Biochemist: This site on a DUF551 domain-containing protein mixes exposed hydrophobic side chains with acidic ones. How does a helical minibinder cover the greasy parts while accommodating the charges beside them?

The target sequence is: MNWVSVNEALPESKDDSVLVCSVDGSKYDDNGFPEGGIDFVHIQDYFDDITAGLDENGNQLYTKRYIEMGITHWMYLPELPEDAK

The starting binder, our first reference, is: ELREAKRILRRILARQPESFRRIVARFREIRRADPGISNDEIAEILRREFPEHAREASEVRDMMKKLQ

Computed backbone of the complex, before any changes:
Amino acid sequence: MNWVSVNEALPESKDDSVLVCSVDGSKYDDNGFPEGGIDFVHIQDYFDDITAGLDENGNQLYTKRYIEMGITHWMYLPELPEDAK
Amino acid sequence: ELREAKRILRRILARQPESFRRIVARFREIRRADPGISNDEIAEILRREFPEHAREASEVRDMMKKLQ
């Protein structure tokens, strides 16, 4: 499998989902997402800008969910090439 | 690689919280009741039924596309 580092590239923003992992460790949550765990996440939900409140001057701050989750790598899943194409 | 991808997705699904699993169960119920419905149409229904989990509806759609 070919993992891509978020420091090298981010997935193209589209209505699709990718596998993600964290080699540095992610926070445990109720899902049991341990250090080095693999998850499946929607690209636009995790890699597009989201609002992060306002700075002291009232300017809008932005972040991305993958940063908050500690995601370090992602990879695209292959298309289904079989009879169900 | 396709078989490996499906195995990974099944492991991910198995450790998801109850709220995510309820959405998967509902996806399957809708498909069973209307076999000709598209995955995108099911996702629209799920986003309406679970508005606080609208993000998960898209992930479920994409996951079930790969597992189906």

Structural biologist: It sets helices 1 and 4 against the target, around F40. Every structure and binding outcome here is a computational prediction, and none comes from an assay.

Biochemist: What is the expected outcome of I12V/R61H in the binder?

Structural biologist: Probably diminished binding, so the reference stays. Binder I12 rests on target I38 and D39, while R61 forms a salt bridge with target D15. Valine is shorter and histidine mostly neutral, so either could weaken a contact, but this design cannot be placed reliably on the target.

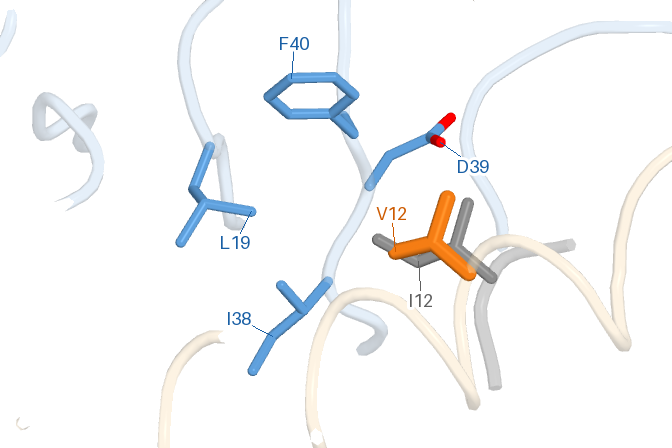
I12V near target L19, I38, D39 and F40, with the old side chain gray, the new one orange and target residues blue. These views use one predicted model apiece and draw its polar contacts as dashes; the text counts only contacts that most of the models share.

Biochemist: With R61H alone, is binding increased, decreased or unchanged?

Structural biologist: Decreased, in the prediction, and the change is dropped. Again there is no dependable pose. I infer that histidine lacks the reach and steady charge to pair with target D15 from helix 4.

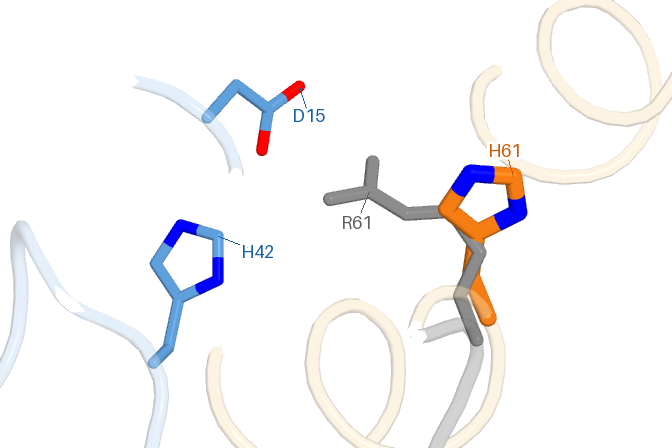
R61H beside target D15 and H42.

Biochemist: Is E1S/E59R bad news for binding?

Structural biologist: No, the prediction is good news, and this becomes the reference. On helix 4, E59 touches target V41 and H42 but sits near the like charge of D45. R59 instead lies against target F40 and V41, and its hydrogen bond goes to the backbone of F40 rather than H42. Relief of repulsion may help, although binder R55 loses its salt bridge to D45. Position 1 only grazes the target either way, but its share cannot be separated.

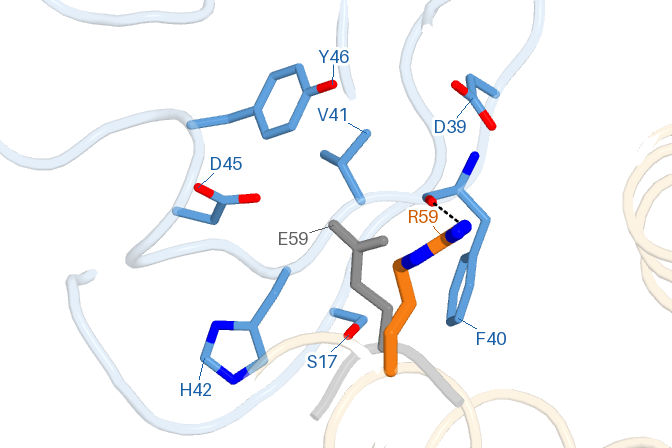
E59R with target D39, F40, V41, H42 and D45.

Biochemist: Does binding rise after R59L?

Structural biologist: No, predicted binding stays about flat, and R59 remains. Leucine still covers target F40 and V41 but gives up the backbone hydrogen bond, while binder R55 regains its bridge to target D45. That suggests a nonacidic side chain with some hydrocarbon length can serve here without a positive charge.

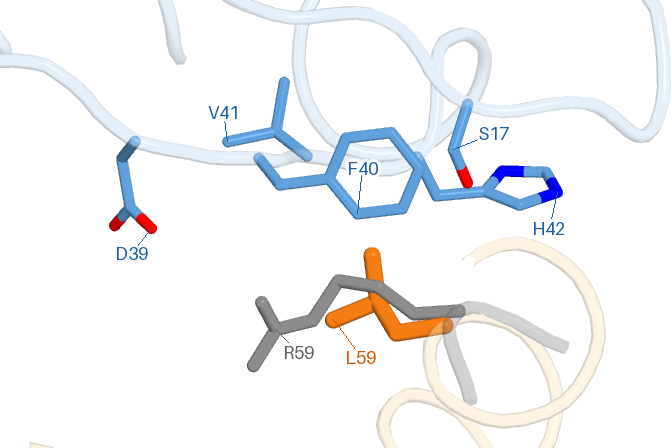
R59L with target D39, F40 and V41.

Biochemist: Is R15N harmful or helpful?

Structural biologist: Neither, as modelled, so the reference holds. R15, on helix 1, touches target P34 and hydrogen-bonds to the I38 backbone. Asparagine only brushes target P34 and E35, so those contacts look dispensable, though a new salt bridge from binder R59 to target D39 may compensate.

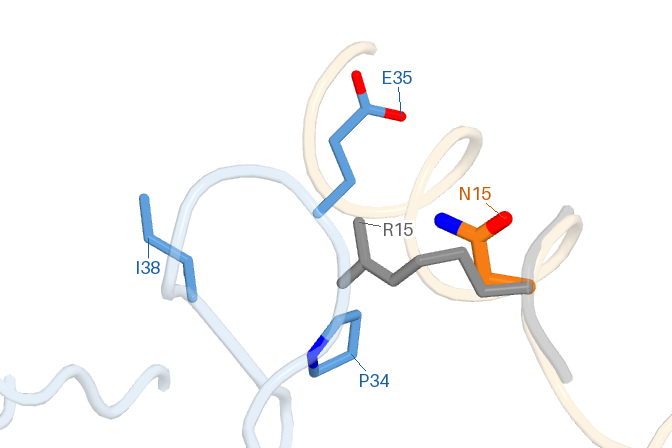
R15N near target P34, E35 and I38.

Biochemist: What should we expect from Q16N/R61K?

Structural biologist: Greatly diminished binding is predicted, and neither change is kept. Binder Q16, in a loop, scarcely reaches target D15's fellow acid D39, whereas R61 holds D15 by a salt bridge and a backbone hydrogen bond. No trustworthy pose emerges. Lysine keeps the charge, so together with R61H this hints that arginine's forked guanidinium group matters, though Q16N could contribute.

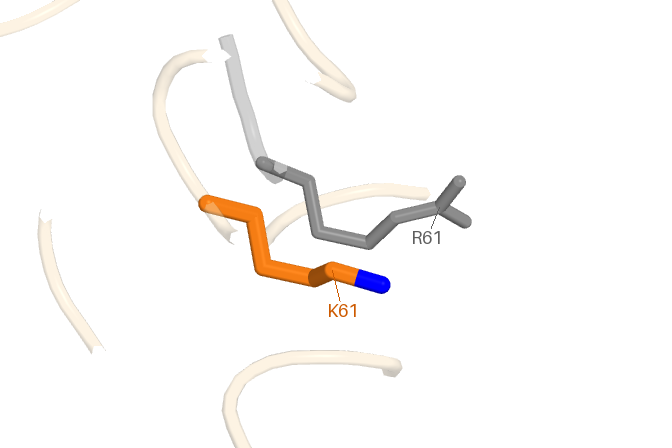
R61K, with the old binder laid onto the new pose and no target residue close enough to draw.

Biochemist: How would you classify the effect of K66Y?

Structural biologist: Increased predicted binding, making it the reference. On helix 4, both side chains lie against target L77 and L80 and hydrogen-bond to the P78 backbone. Tyrosine's ring plausibly suits those leucines better, while its hydroxyl can still donate a hydrogen bond. Elsewhere, binder S58 gains contact with target H42, and binder R55 pairs with target D45.

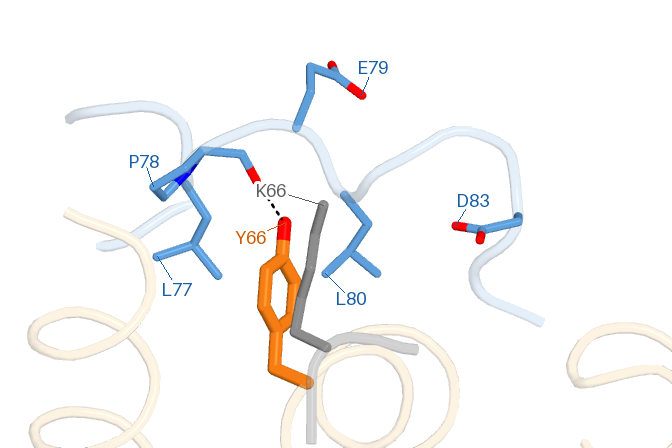
K66Y beside target L77, P78 and L80.

Biochemist: Is D62I/Y66N bad news?

Structural biologist: Yes, very bad news for computed binding, so the reference stands. D62, on helix 4, hydrogen-bonds to both the side chain and backbone of target S17, which isoleucine's side chain cannot do. Asparagine at 66 also removes the ring from the target's leucines. Either loss could be responsible, and the new arrangement is too uncertain to read.

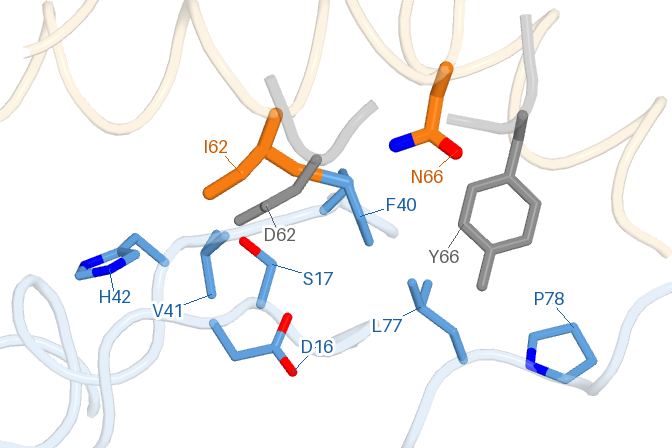
D62I/Y66N with target D16, S17, F40, L77 and P78.

Biochemist: Determine whether binding rises after R15K/S58D.

Structural biologist: No, it is predicted to stay roughly level, and neither change carries forward. K15 trades the hydrogen bond to target I38 for contact with E35. On helix 4, D58 loses serine's contact with target H42 and sits near acidic D15. That looks unfavorable, so the contacts do not readily explain the tolerance.

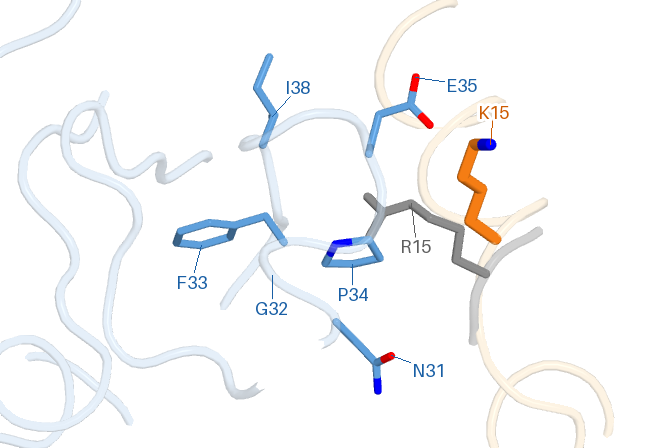
R15K near target P34, E35 and I38.

Biochemist: Does D62Y/Y66R help or harm?

Structural biologist: It harms predicted binding severely and is set aside, with no credible pose. Tyrosine is probably too bulky to reproduce aspartate's bonds to target S17, and arginine replaces the ring beside target L77 and L80 with a charged group. Because both positions change together again, neither can take the blame alone.

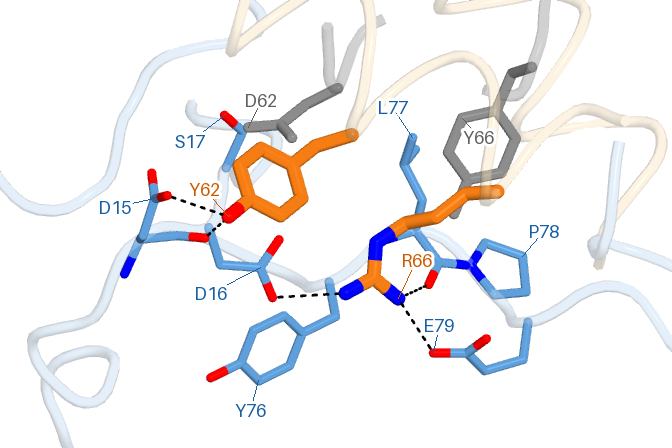
D62Y/Y66R with target D16, S17, L77 and P78.

Biochemist: What is the expected outcome of R15N/A43S?

Structural biologist: Probably unchanged binding, leaving the reference in place. N15 loses the hydrogen bond to target I38, while binder Q16 gains one to target D39. Position 43, on helix 3, has no lasting target contact as either residue. The long side chain at 15 again seems optional.

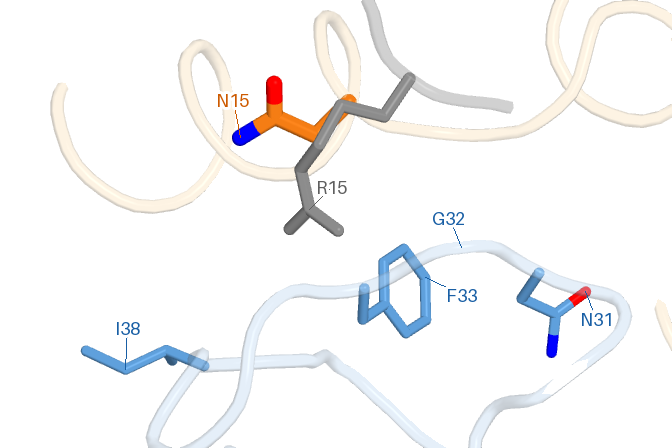
R15N near target N31, G32, F33 and I38.

Biochemist: Is binding increased, decreased or unchanged with N39E/Y66W?

Structural biologist: Decreased, by computation, so both changes are dropped. Tryptophan still covers target L77 and L80 but touches P78 without the backbone hydrogen bond. A larger ring may be no substitute for a well-placed donor. Binder position 39, on helix 3, makes no steady contact, though its added negative charge could also count.

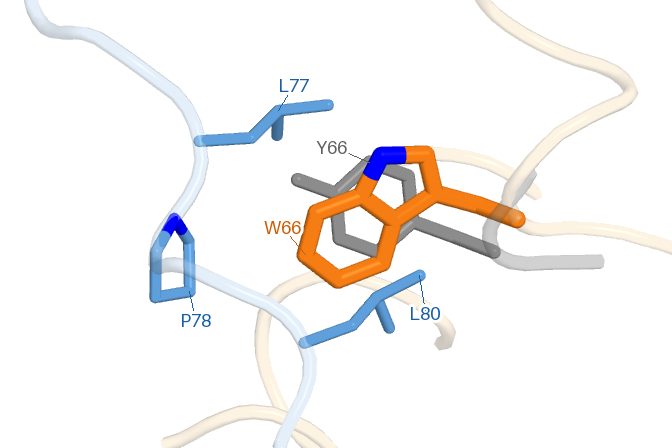
Y66W beside target L77, P78 and L80.

Biochemist: Would E4N/I23Q be bad news?

Structural biologist: No, it is good news for predicted binding, and this is the new reference. Neither position 4 on helix 1 nor position 23 on helix 2 holds a steady target contact, before or after. Binder R59 regains contact with target V41, and binder R15 loses its bond to target I38. These shifts leave the gain unexplained.

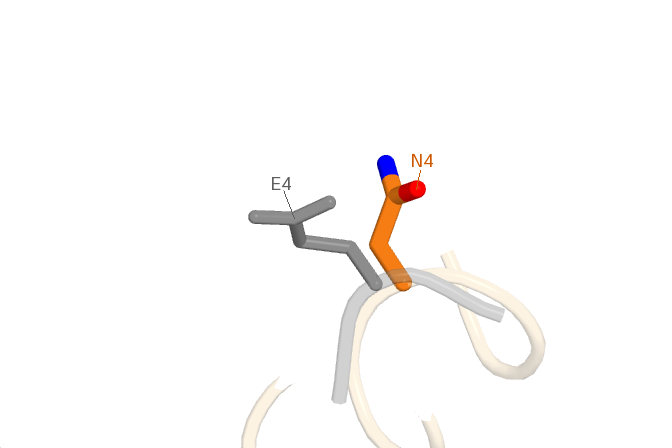
E4N, with no target residue near enough to draw.

Biochemist: Does binding rise with N39A?

Structural biologist: No, it stays about flat in the model, so N39 remains. The asparagine only skims target K85, and alanine makes no lasting contact. Binder K65 also loses its salt bridge to target D16, while binder R15 bonds to the target's E35 backbone, with little apparent net effect.

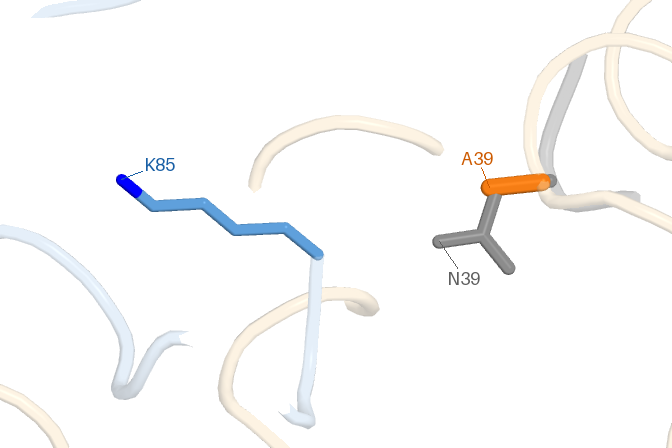
N39A near target K85.

Biochemist: Is R31K/Q68N helpful or harmful?

Structural biologist: Neither, according to the prediction, and the reference is retained. R31 on helix 2 and Q68 at the binder's tail both graze target K85, and their replacements have no steady partner. Such glancing contacts seem to contribute little.

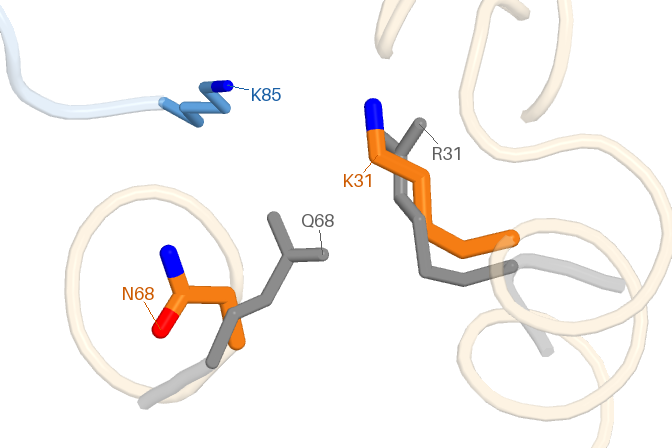
R31K/Q68N near target K85.

Biochemist: What do you expect of R59F/M63Y?

Structural biologist: Much weaker predicted binding, so neither is adopted. In the reference, R59 bridges to target D39, hydrogen-bonds to the F40 backbone and covers F40 and V41. Phenylalanine loses all that and lies against target H42, D45 and Y46. Position 63, also on helix 4, touches F40 either way. Since leucine is tolerated at 59 in an earlier design, ring bulk at one or both positions may matter more than the lost charge.

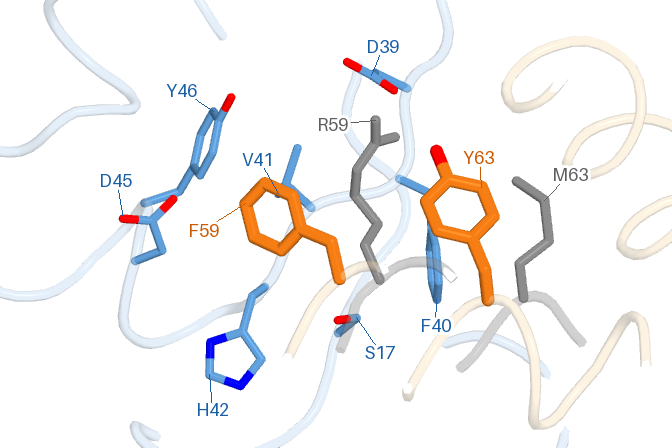
R59F/M63Y with target D39, F40, V41, H42, D45 and Y46.

Biochemist: Classify the effect of R10E/S58P.

Structural biologist: Essentially unchanged, as computed, so the reference stays. Position 10, on helix 1, has no steady target contact with either charge. Proline at 58 keeps serine's contact with target H42. It often disrupts helices, but appears to be accommodated here.

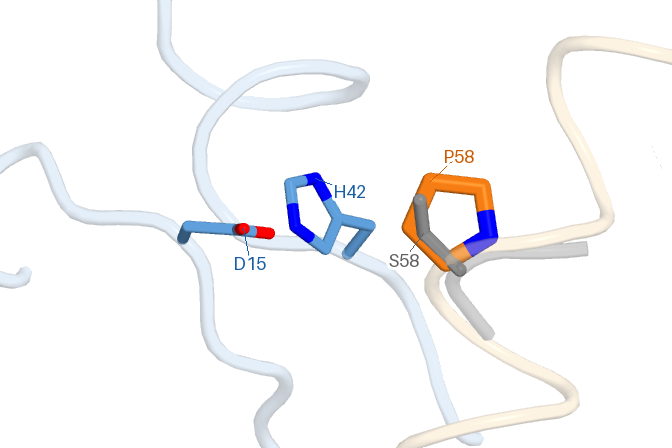
S58P beside target D15 and H42.

Biochemist: Which design ranks best overall?

Structural biologist: The one carrying E1S/E4N/I23Q/E59R/K66Y. It is predicted to bind far better than the start, with a confidently modelled interface.

Its sequence is: SLRNAKRILRRILARQPESFRRQVARFREIRRADPGISNDEIAEILRREFPEHAREASRVRDMMKYLQ

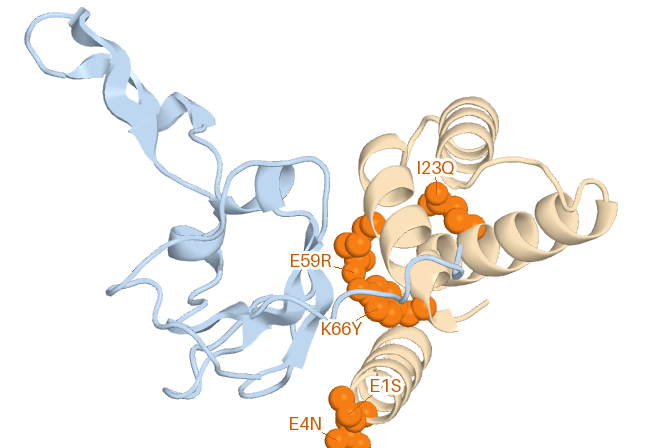
The whole final complex, with the target pale blue, the binder pale orange and side chains that differ from the start as orange spheres.

Biochemist: So what does this target want from a binder?

Structural biologist: The predictions favor hydrophobic cover with well-placed polar groups. On helix 1, binder L2, A5, I8, L9 and I12 supply aliphatic contacts across target L19, I38, F40, L77, P78 and L80. On helix 4, M63 covers target F40, alongside arginine or leucine at 59. Arginine is favored at 61 for target D15, and aspartate at 62 bonds to target S17 despite the acids nearby. Tyrosine at 66 combines a ring for the target's leucines with a donor for the P78 backbone.

The predictions argue against histidine at 61. Less directly, since the evidence comes from paired changes, they discourage lysine there, glutamate at 59, rings at both 59 and 63, tryptophan at 66, and replacing D62 and Y66 together. Binder positions 10, 15, 31, 43, 58 and 68 appear tolerant of the changes tried.